Sequence edits in a minibinder against a Clostridium sigma factor

The target was a sigma-70 family RNA polymerase sigma factor from Clostridium.

Target sequence: MDKVKKTELLLKEYTFLCSKIQNLELEIETLKDIRNYQGDGGLAGVNYNKIPTSKTYKITSIVENELISNINLISKYEYELNTMKKLKQKVENALTALKERDKKIIQLFYFNKISNKEVAKVIDLTEQGLSKAKRKIINQMSEIIFVS

Starting 92-residue binder: SEEIERLKRNKKIIEKLIEVVRRLQKKLDEVFEKQLEEILENVEDEEDKEEKKHELKVEYLTRNFAYNQKISKYKALLAEAEELLEEEEEAQ

Predicted starting complex, target first:
Amino acid sequence: MDKVKKTELLLKEYTFLCSKIQNLELEIETLKDIRNYQGDGGLAGVNYNKIPTSKTYKITSIVENELISNINLISKYEYELNTMKKLKQKVENALTALKERDKKIIQLFYFNKISNKEVAKVIDLTEQGLSKAKRKIINQMSEIIFVS
Amino acid sequence: SEEIERLKRNKKIIEKLIEVVRRLQKKLDEVFEKQLEEILENVEDEEDKEEKKHELKVEYLTRNFAYNQKISKYKALLAEAEELLEEEEEAQ
Repeated sequence: MDKVKKTELLLKEYTFLCSKIQNLELEIETLKDIRNYQGDGGLAGVNYNKIPTSKTYKITSIVENELISNINLISKYEYELNTMKKLKQKVENALTALKERDKKIIQLFYFNKISNKEVAKVIDLTEQGLSKAKRKIINQMSEIIFVS
Repeated sequence: SEEIERLKRNKKIIEKLIEVVRRLQKKLDEVFEKQLEEILENVEDEEDKEEKKHELKVEYLTRNFAYNQKISKYKALLAEAEELLEEEEEAQ
């Protein structure tokens, strides 16, 4: 997929990307409380002299595995979050480079999903003029977002 | 006894795992409500509005189902730990 098509797709999905970032941040924040229970053997600070019963060992093992699983999930989510934040920042950097009219075109058409006809009215262009402007804007943004 | 201490500690951790999942569910509900309001307020086209509402609802239901499964798992594990703890305390 060429960078112009990638840029247009990214703009269409920008608000969804922002929502996914927010959700993931909240999940990570909440999961981090679990880290307080991790330590050598998963039950830090307790020294036992006897071998546990088979039933107690089974429960202890499941609990320890769940702690490890949730800690690994935090790391996975932090990696995914970083990737999404970098992509979001590239879009925002490209938006900052635009003239105010061009930025408003992107906000109205791509982010707010307002029709071509209505955006053209707001910006004081014909629909054909708006389509030409959008193509120019996408080309410009694609060069900023996808630096070679 | 050590066995009772082990079971009490396991129980405490399981209860914390349940609490964390319930907090995740509460935050999911709050985010869903806010994002739904944003769609209703900001999306003008009715077909696009319905598509975005559908996508949001699918994501919400998928995540909520996964959280419910975790809670069910942890509650079963908690019940097992509580039963063993009661047995050990009676044996003393």

All structures and binding outcomes here were computed predictions, and none was measured experimentally.

The first design changed E to Y at position 2, in the binder's first helix, where glutamate lay against target loop residues Y48, N49 and K50 and hydrogen-bonded to the loop's backbone. It was predicted to come out level with the starting binder. Tyrosine only grazed target Y48 and P52, suggesting that those hydrogen bonds were dispensable.

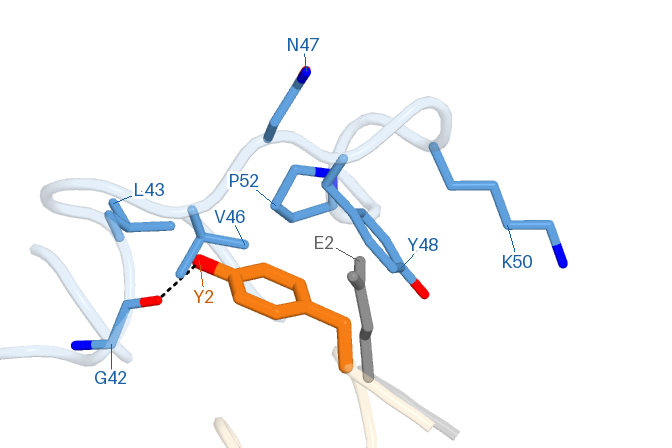
E to Y at position 2 near target Y48, K50 and P52, with the old side chain gray, the new one orange and target residues blue. Each close-up shows one of several predicted models, with close polar atoms joined by dashes; the text follows the consensus of the predictions, so the two can differ.

Next came R to T at position 6, where arginine contacted target Y48, P52 and T56 and hydrogen-bonded to the K50 backbone. The binder was predicted to be an equally tight partner. Threonine reached only T56, again implying little dependence on the loop.

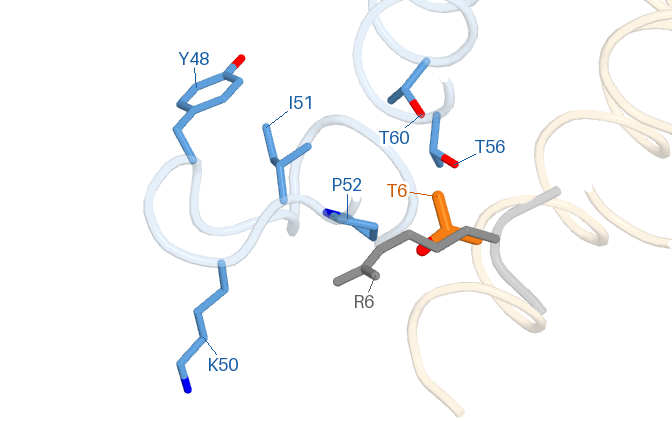
R to T at position 6, with target K50, P52 and T56.

R to K at position 9 was paired with D to L at position 48, in the second helix. The arginine brushed target L43 and Y48, and the aspartate had no stable contact. This variant was expected to bind just as well. Lysine settled against target L43 and V46, while leucine made no lasting contact.

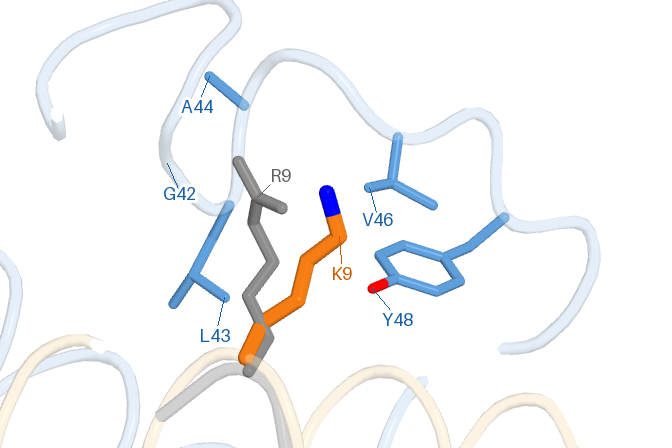
R to K at position 9, with target L43, V46 and Y48.

E to V at position 5 and R to W at position 9 replaced two residues that only skimmed the target around Y48. When they were modeled, the complex was about as stable as before. Valine met target L43 and tryptophan met D40 and G41, but binder E2 lost loop contacts, so gains and losses may have canceled.

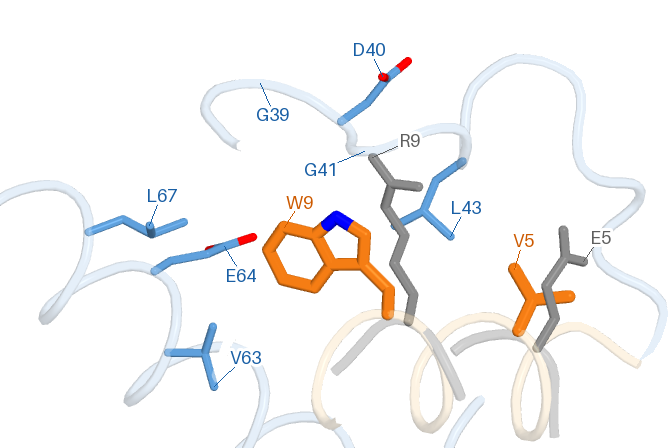
R to W at position 9 and E to V at position 5, with target D40, G41 and L43.

N to W at position 10 replaced an asparagine that sat against target I59, T60 and V63 and hydrogen-bonded to T60. The design was predicted to fall far behind the best design so far. Tryptophan kept a bond to T60 and touched V63 and E64, but left I59. Its bulk probably disturbed the fit against this target helix.

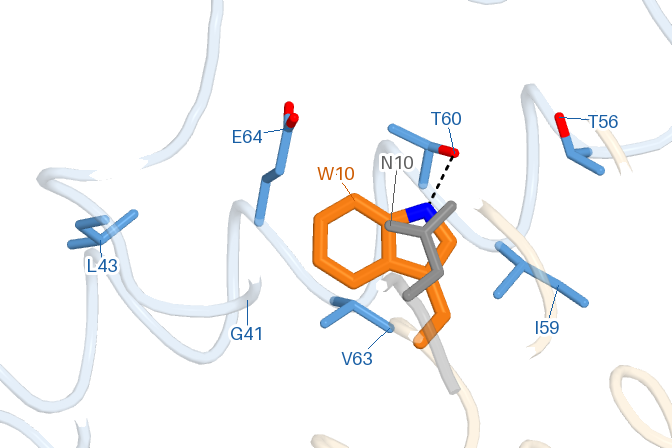
N to W at position 10, with target I59, T60, V63 and E64.

E to F at position 2 removed the glutamate bonded to the backbone of target N49 and K50. Predicted affinity was essentially unchanged. Phenylalanine touched only K50, further evidence that the binder's tip was tolerant.

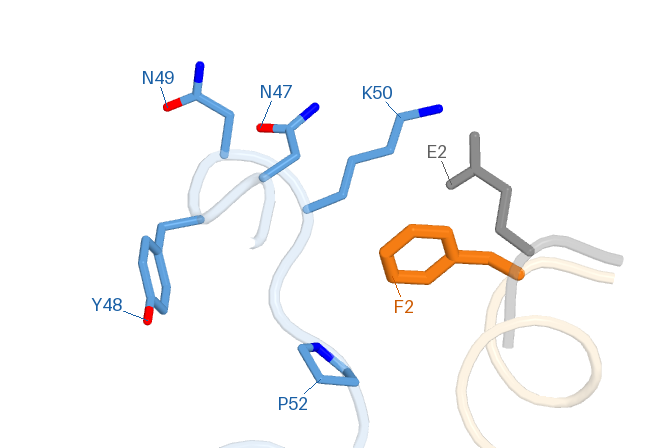
E to F at position 2, with target Y48, N49 and K50.

V to Y at position 31, farther along the first helix, replaced a valine that touched only target N23. The variant was expected to bind better and became the best design so far. Tyrosine contacted target S19 as well as N23, and binder I39 gained contact with target F16. The larger ring probably covered helical surface beyond the reach of valine.

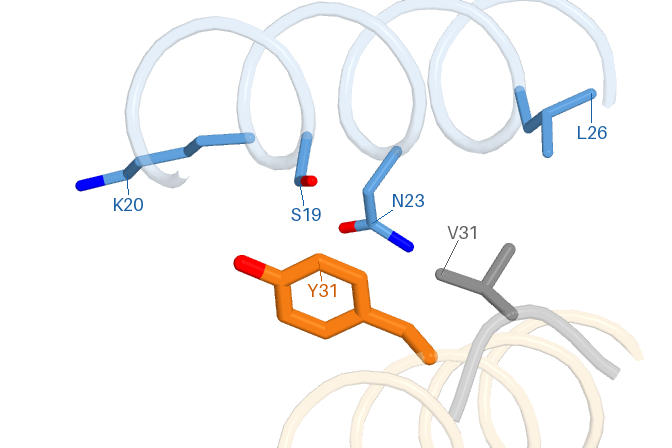
V to Y at position 31, with target S19, K20 and N23.

With Y31 retained, I to Y at position 14 was combined with Q to L at position 35. The isoleucine rested on target V63, while the glutamine touched F16 and hydrogen-bonded to S19. The modeled complex was strongly destabilized. Tyrosine contacted V63 and I59, bonding to the latter's backbone, and leucine kept F16 but lost the S19 bond. Crowding at position 14, the missing polar contact, or both could have been responsible.

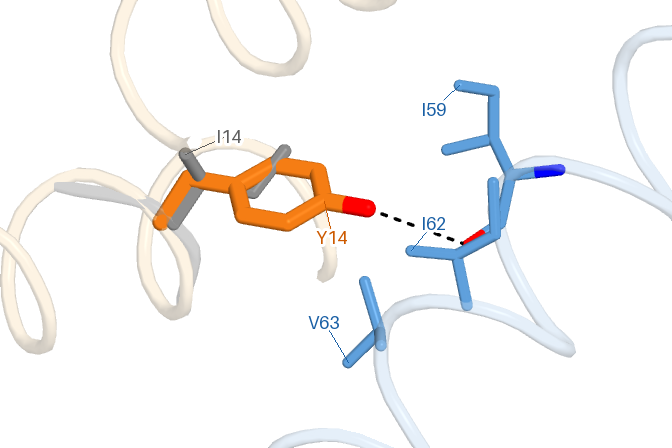
I to Y at position 14, with target I59, I62 and V63.

E to Q at position 5 accompanied V to L at position 20. The glutamate grazed target Y48, and the valine lay on T30, L31 and I34. Predicted binding matched the best design so far. Both replacements kept the same partners, so this largely nonpolar patch apparently accepted a longer aliphatic side chain without rewarding it.

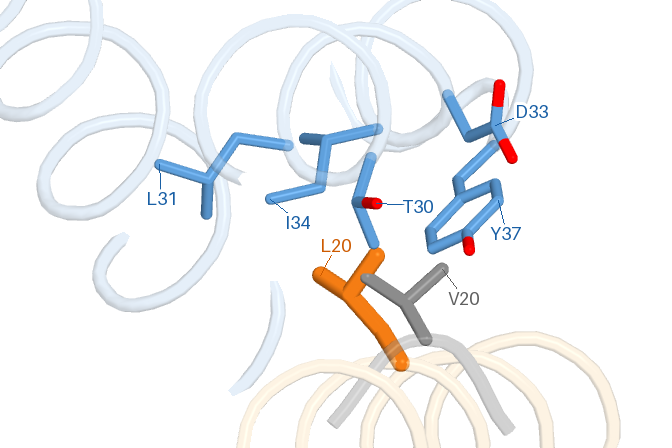
V to L at position 20, with target T30, L31 and I34.

E to F at position 2, at the target's K50 loop, returned alongside I to T at position 39, where isoleucine contacted target F16. The binder was predicted to hold about as tightly. Phenylalanine again touched K50, and threonine scarcely reached F16. Binder K52 moved onto F16, perhaps compensating.

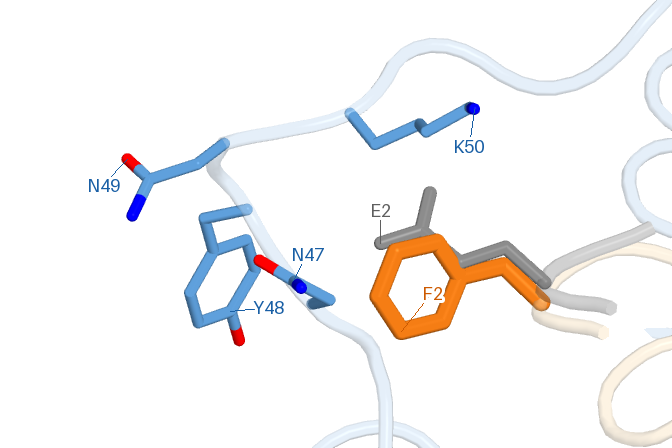
E to F at position 2, with target N47, Y48, N49 and K50.

L to A at position 24 shortened a side chain nestled against target E27, T30 and L31. The variant was expected to bind far less well. Alanine reached only T30, binder K16 lost its salt bridge to target D33, and binder Q35 and I39 came away from target F16. Leucine probably anchored the middle of the helix through nonpolar packing.

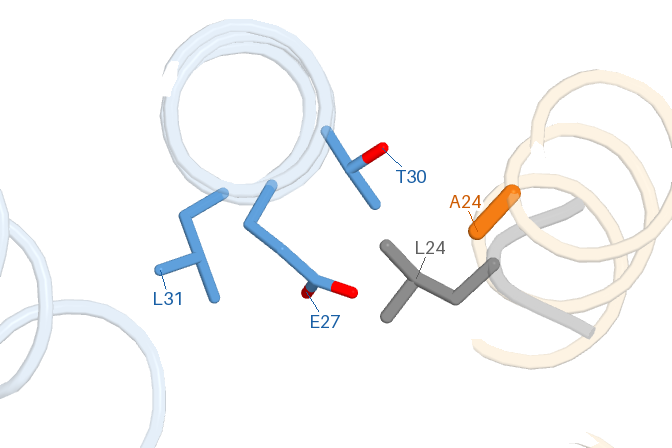
L to A at position 24, with target E27, T30 and L31.

R to S at position 6 was made with I to V at position 13. The arginine spanned target Y48, K50, P52 and T56, and the isoleucine contacted Y37, V63 and L67. Modeling left the stability of the complex about the same. Serine only brushed T56 and T60, whereas valine kept the isoleucine's partners, likely preserving the hydrophobic fit.

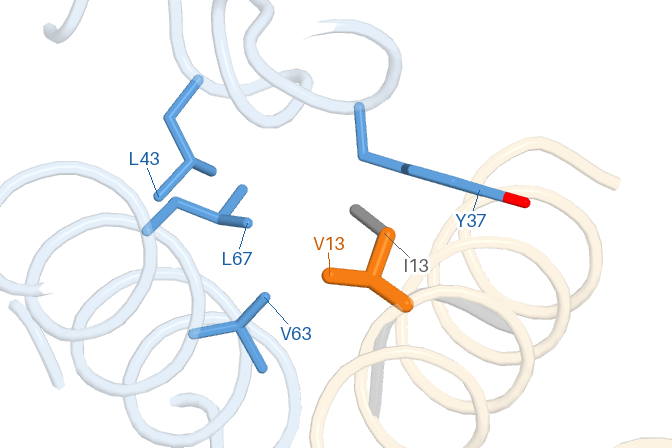
I to V at position 13, with target Y37, V63 and L67.

Another design combined I to F at position 13, beside target Y37, V63 and L67, with R to S at position 23, where arginine touched T30 and formed a salt bridge with D33. It was predicted to trail the best design so far. Phenylalanine traded L67 for G42 and L43, and serine lost the salt bridge. Either a poorly fitting ring or the lost charge pairing could have explained the decline.

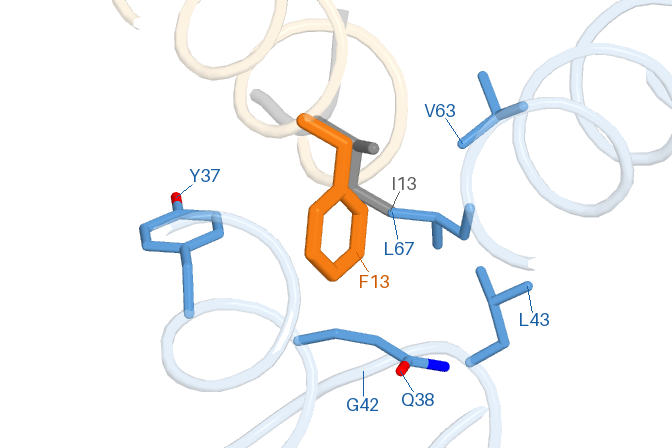
I to F at position 13, with target Y37, G42, L43, V63 and L67.

K to H at position 27 was paired with E to I at position 38. The lysine lay on target L26, and the glutamate hardly reached S19. The result was a tighter predicted partner and became the best design so far. Histidine kept L26 and hydrogen-bonded to T30, with its backbone bonding to N23, while isoleucine covered target T15 and F16. Both the polar and the hydrophobic additions plausibly helped, but neither edit was tried alone.

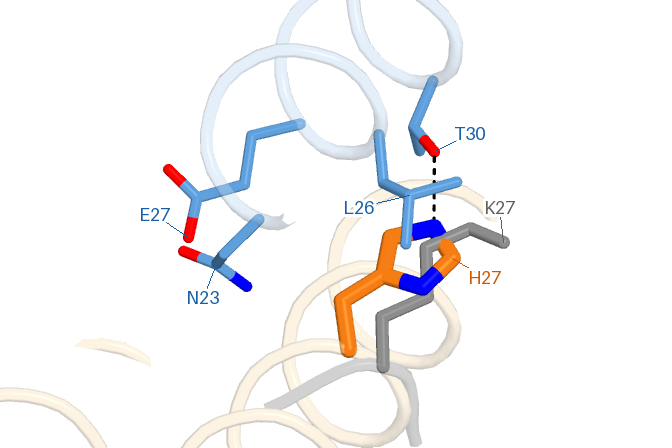
K to H at position 27, with target N23, L26 and T30.

With H27 and I38 also retained, E to Y at position 2 was combined with N to T at position 10. The glutamate now touched only target K50, while the asparagine contacted I59, T60 and V63 and bonded to T60. This variant was expected to bind equally well. Tyrosine met K50 and P52, and threonine stayed on T60 and V63 without the hydrogen bond. Compact size therefore seemed more important at position 10 than that bond.

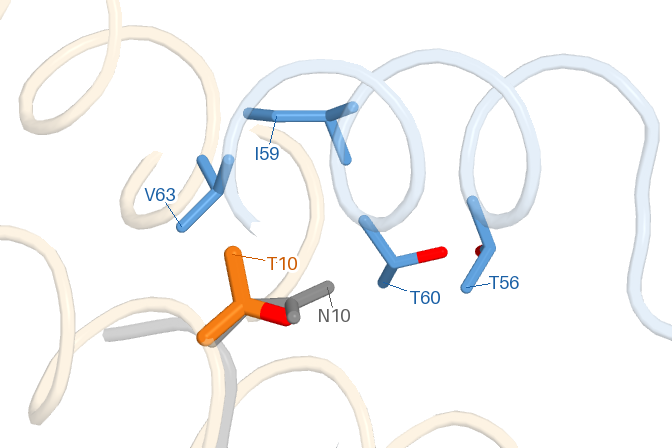
N to T at position 10, with target I59, T60 and V63.

E to Q at position 50 altered a second-helix residue with no persistent target contact. The modeled complex was essentially unaffected. Glutamine also stayed clear of the target, which likely made the charge there unimportant.

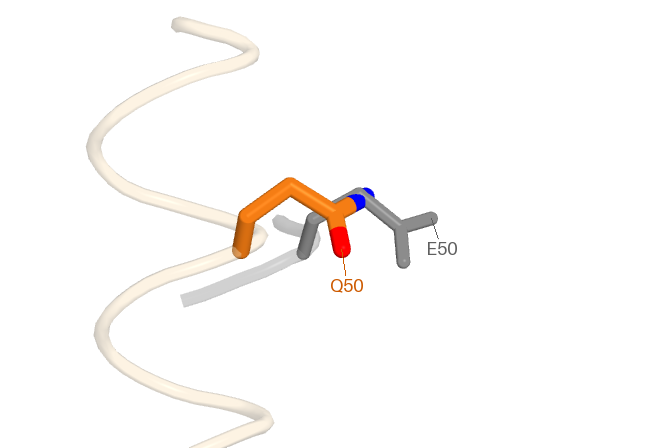
E to Q at position 50, with no target residue near enough to be drawn.

K to R at position 34 came with N to F at position 42. The lysine grazed target S19, and the asparagine touched K113. Predicted binding was on a par with the best design so far. Arginine still only grazed S19, while phenylalanine contacted N112 and K113 and made a backbone hydrogen bond to K113. These contacts may have been too peripheral to matter.

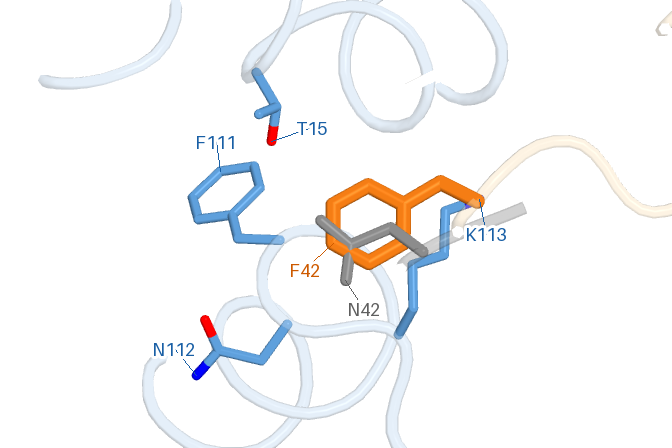
N to F at position 42, with target N112 and K113.

The best design overall carried V to Y at position 31, K to H at position 27 and E to I at position 38. It was predicted to bind far better than the starting binder, with a confidently modeled interface.

Its sequence was: SEEIERLKRNKKIIEKLIEVVRRLQKHLDEYFEKQLEIILENVEDEEDKEEKKHELKVEYLTRNFAYNQKISKYKALLAEAEELLEEEEEAQ

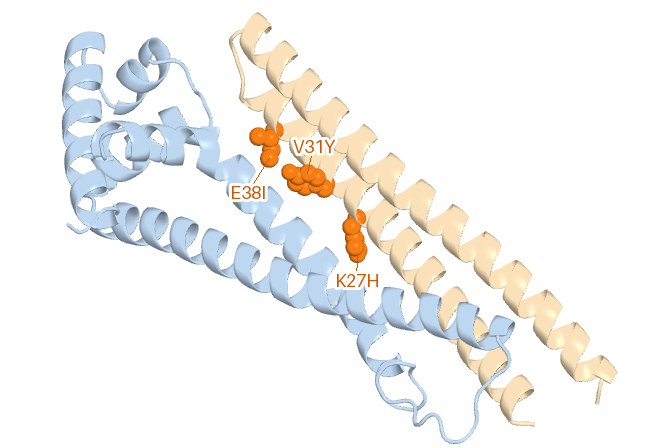
The final complex, with the target pale blue, the binder pale orange and side chains differing from the start as orange spheres.

The predictions favored a first helix with well-fitted aliphatic side chains: leucine at position 24 against target E27, T30 and L31, valine or leucine at position 20 near I34, and isoleucine or valine at position 13 against Y37, V63 and L67. Position 10 suited a compact residue such as asparagine or threonine. Gains came along the target helix from T15 to T30, with tyrosine at position 31 and, jointly, a hydrogen-bonding histidine at position 27 and a hydrophobic isoleucine at position 38. Second-helix contacts, including binder R63 with target E27, K73 and Y74 with target E66, and L77 with target I59, persisted but were never varied.

The predictions weighed most clearly against tryptophan at position 10 and alanine at position 24. They also discouraged aromatic rings at positions 13 and 14 and the loss of polar R23 or Q35, although those edits were seen only in pairs. Edits near the target's K50 loop or away from the interface brought no predicted benefit.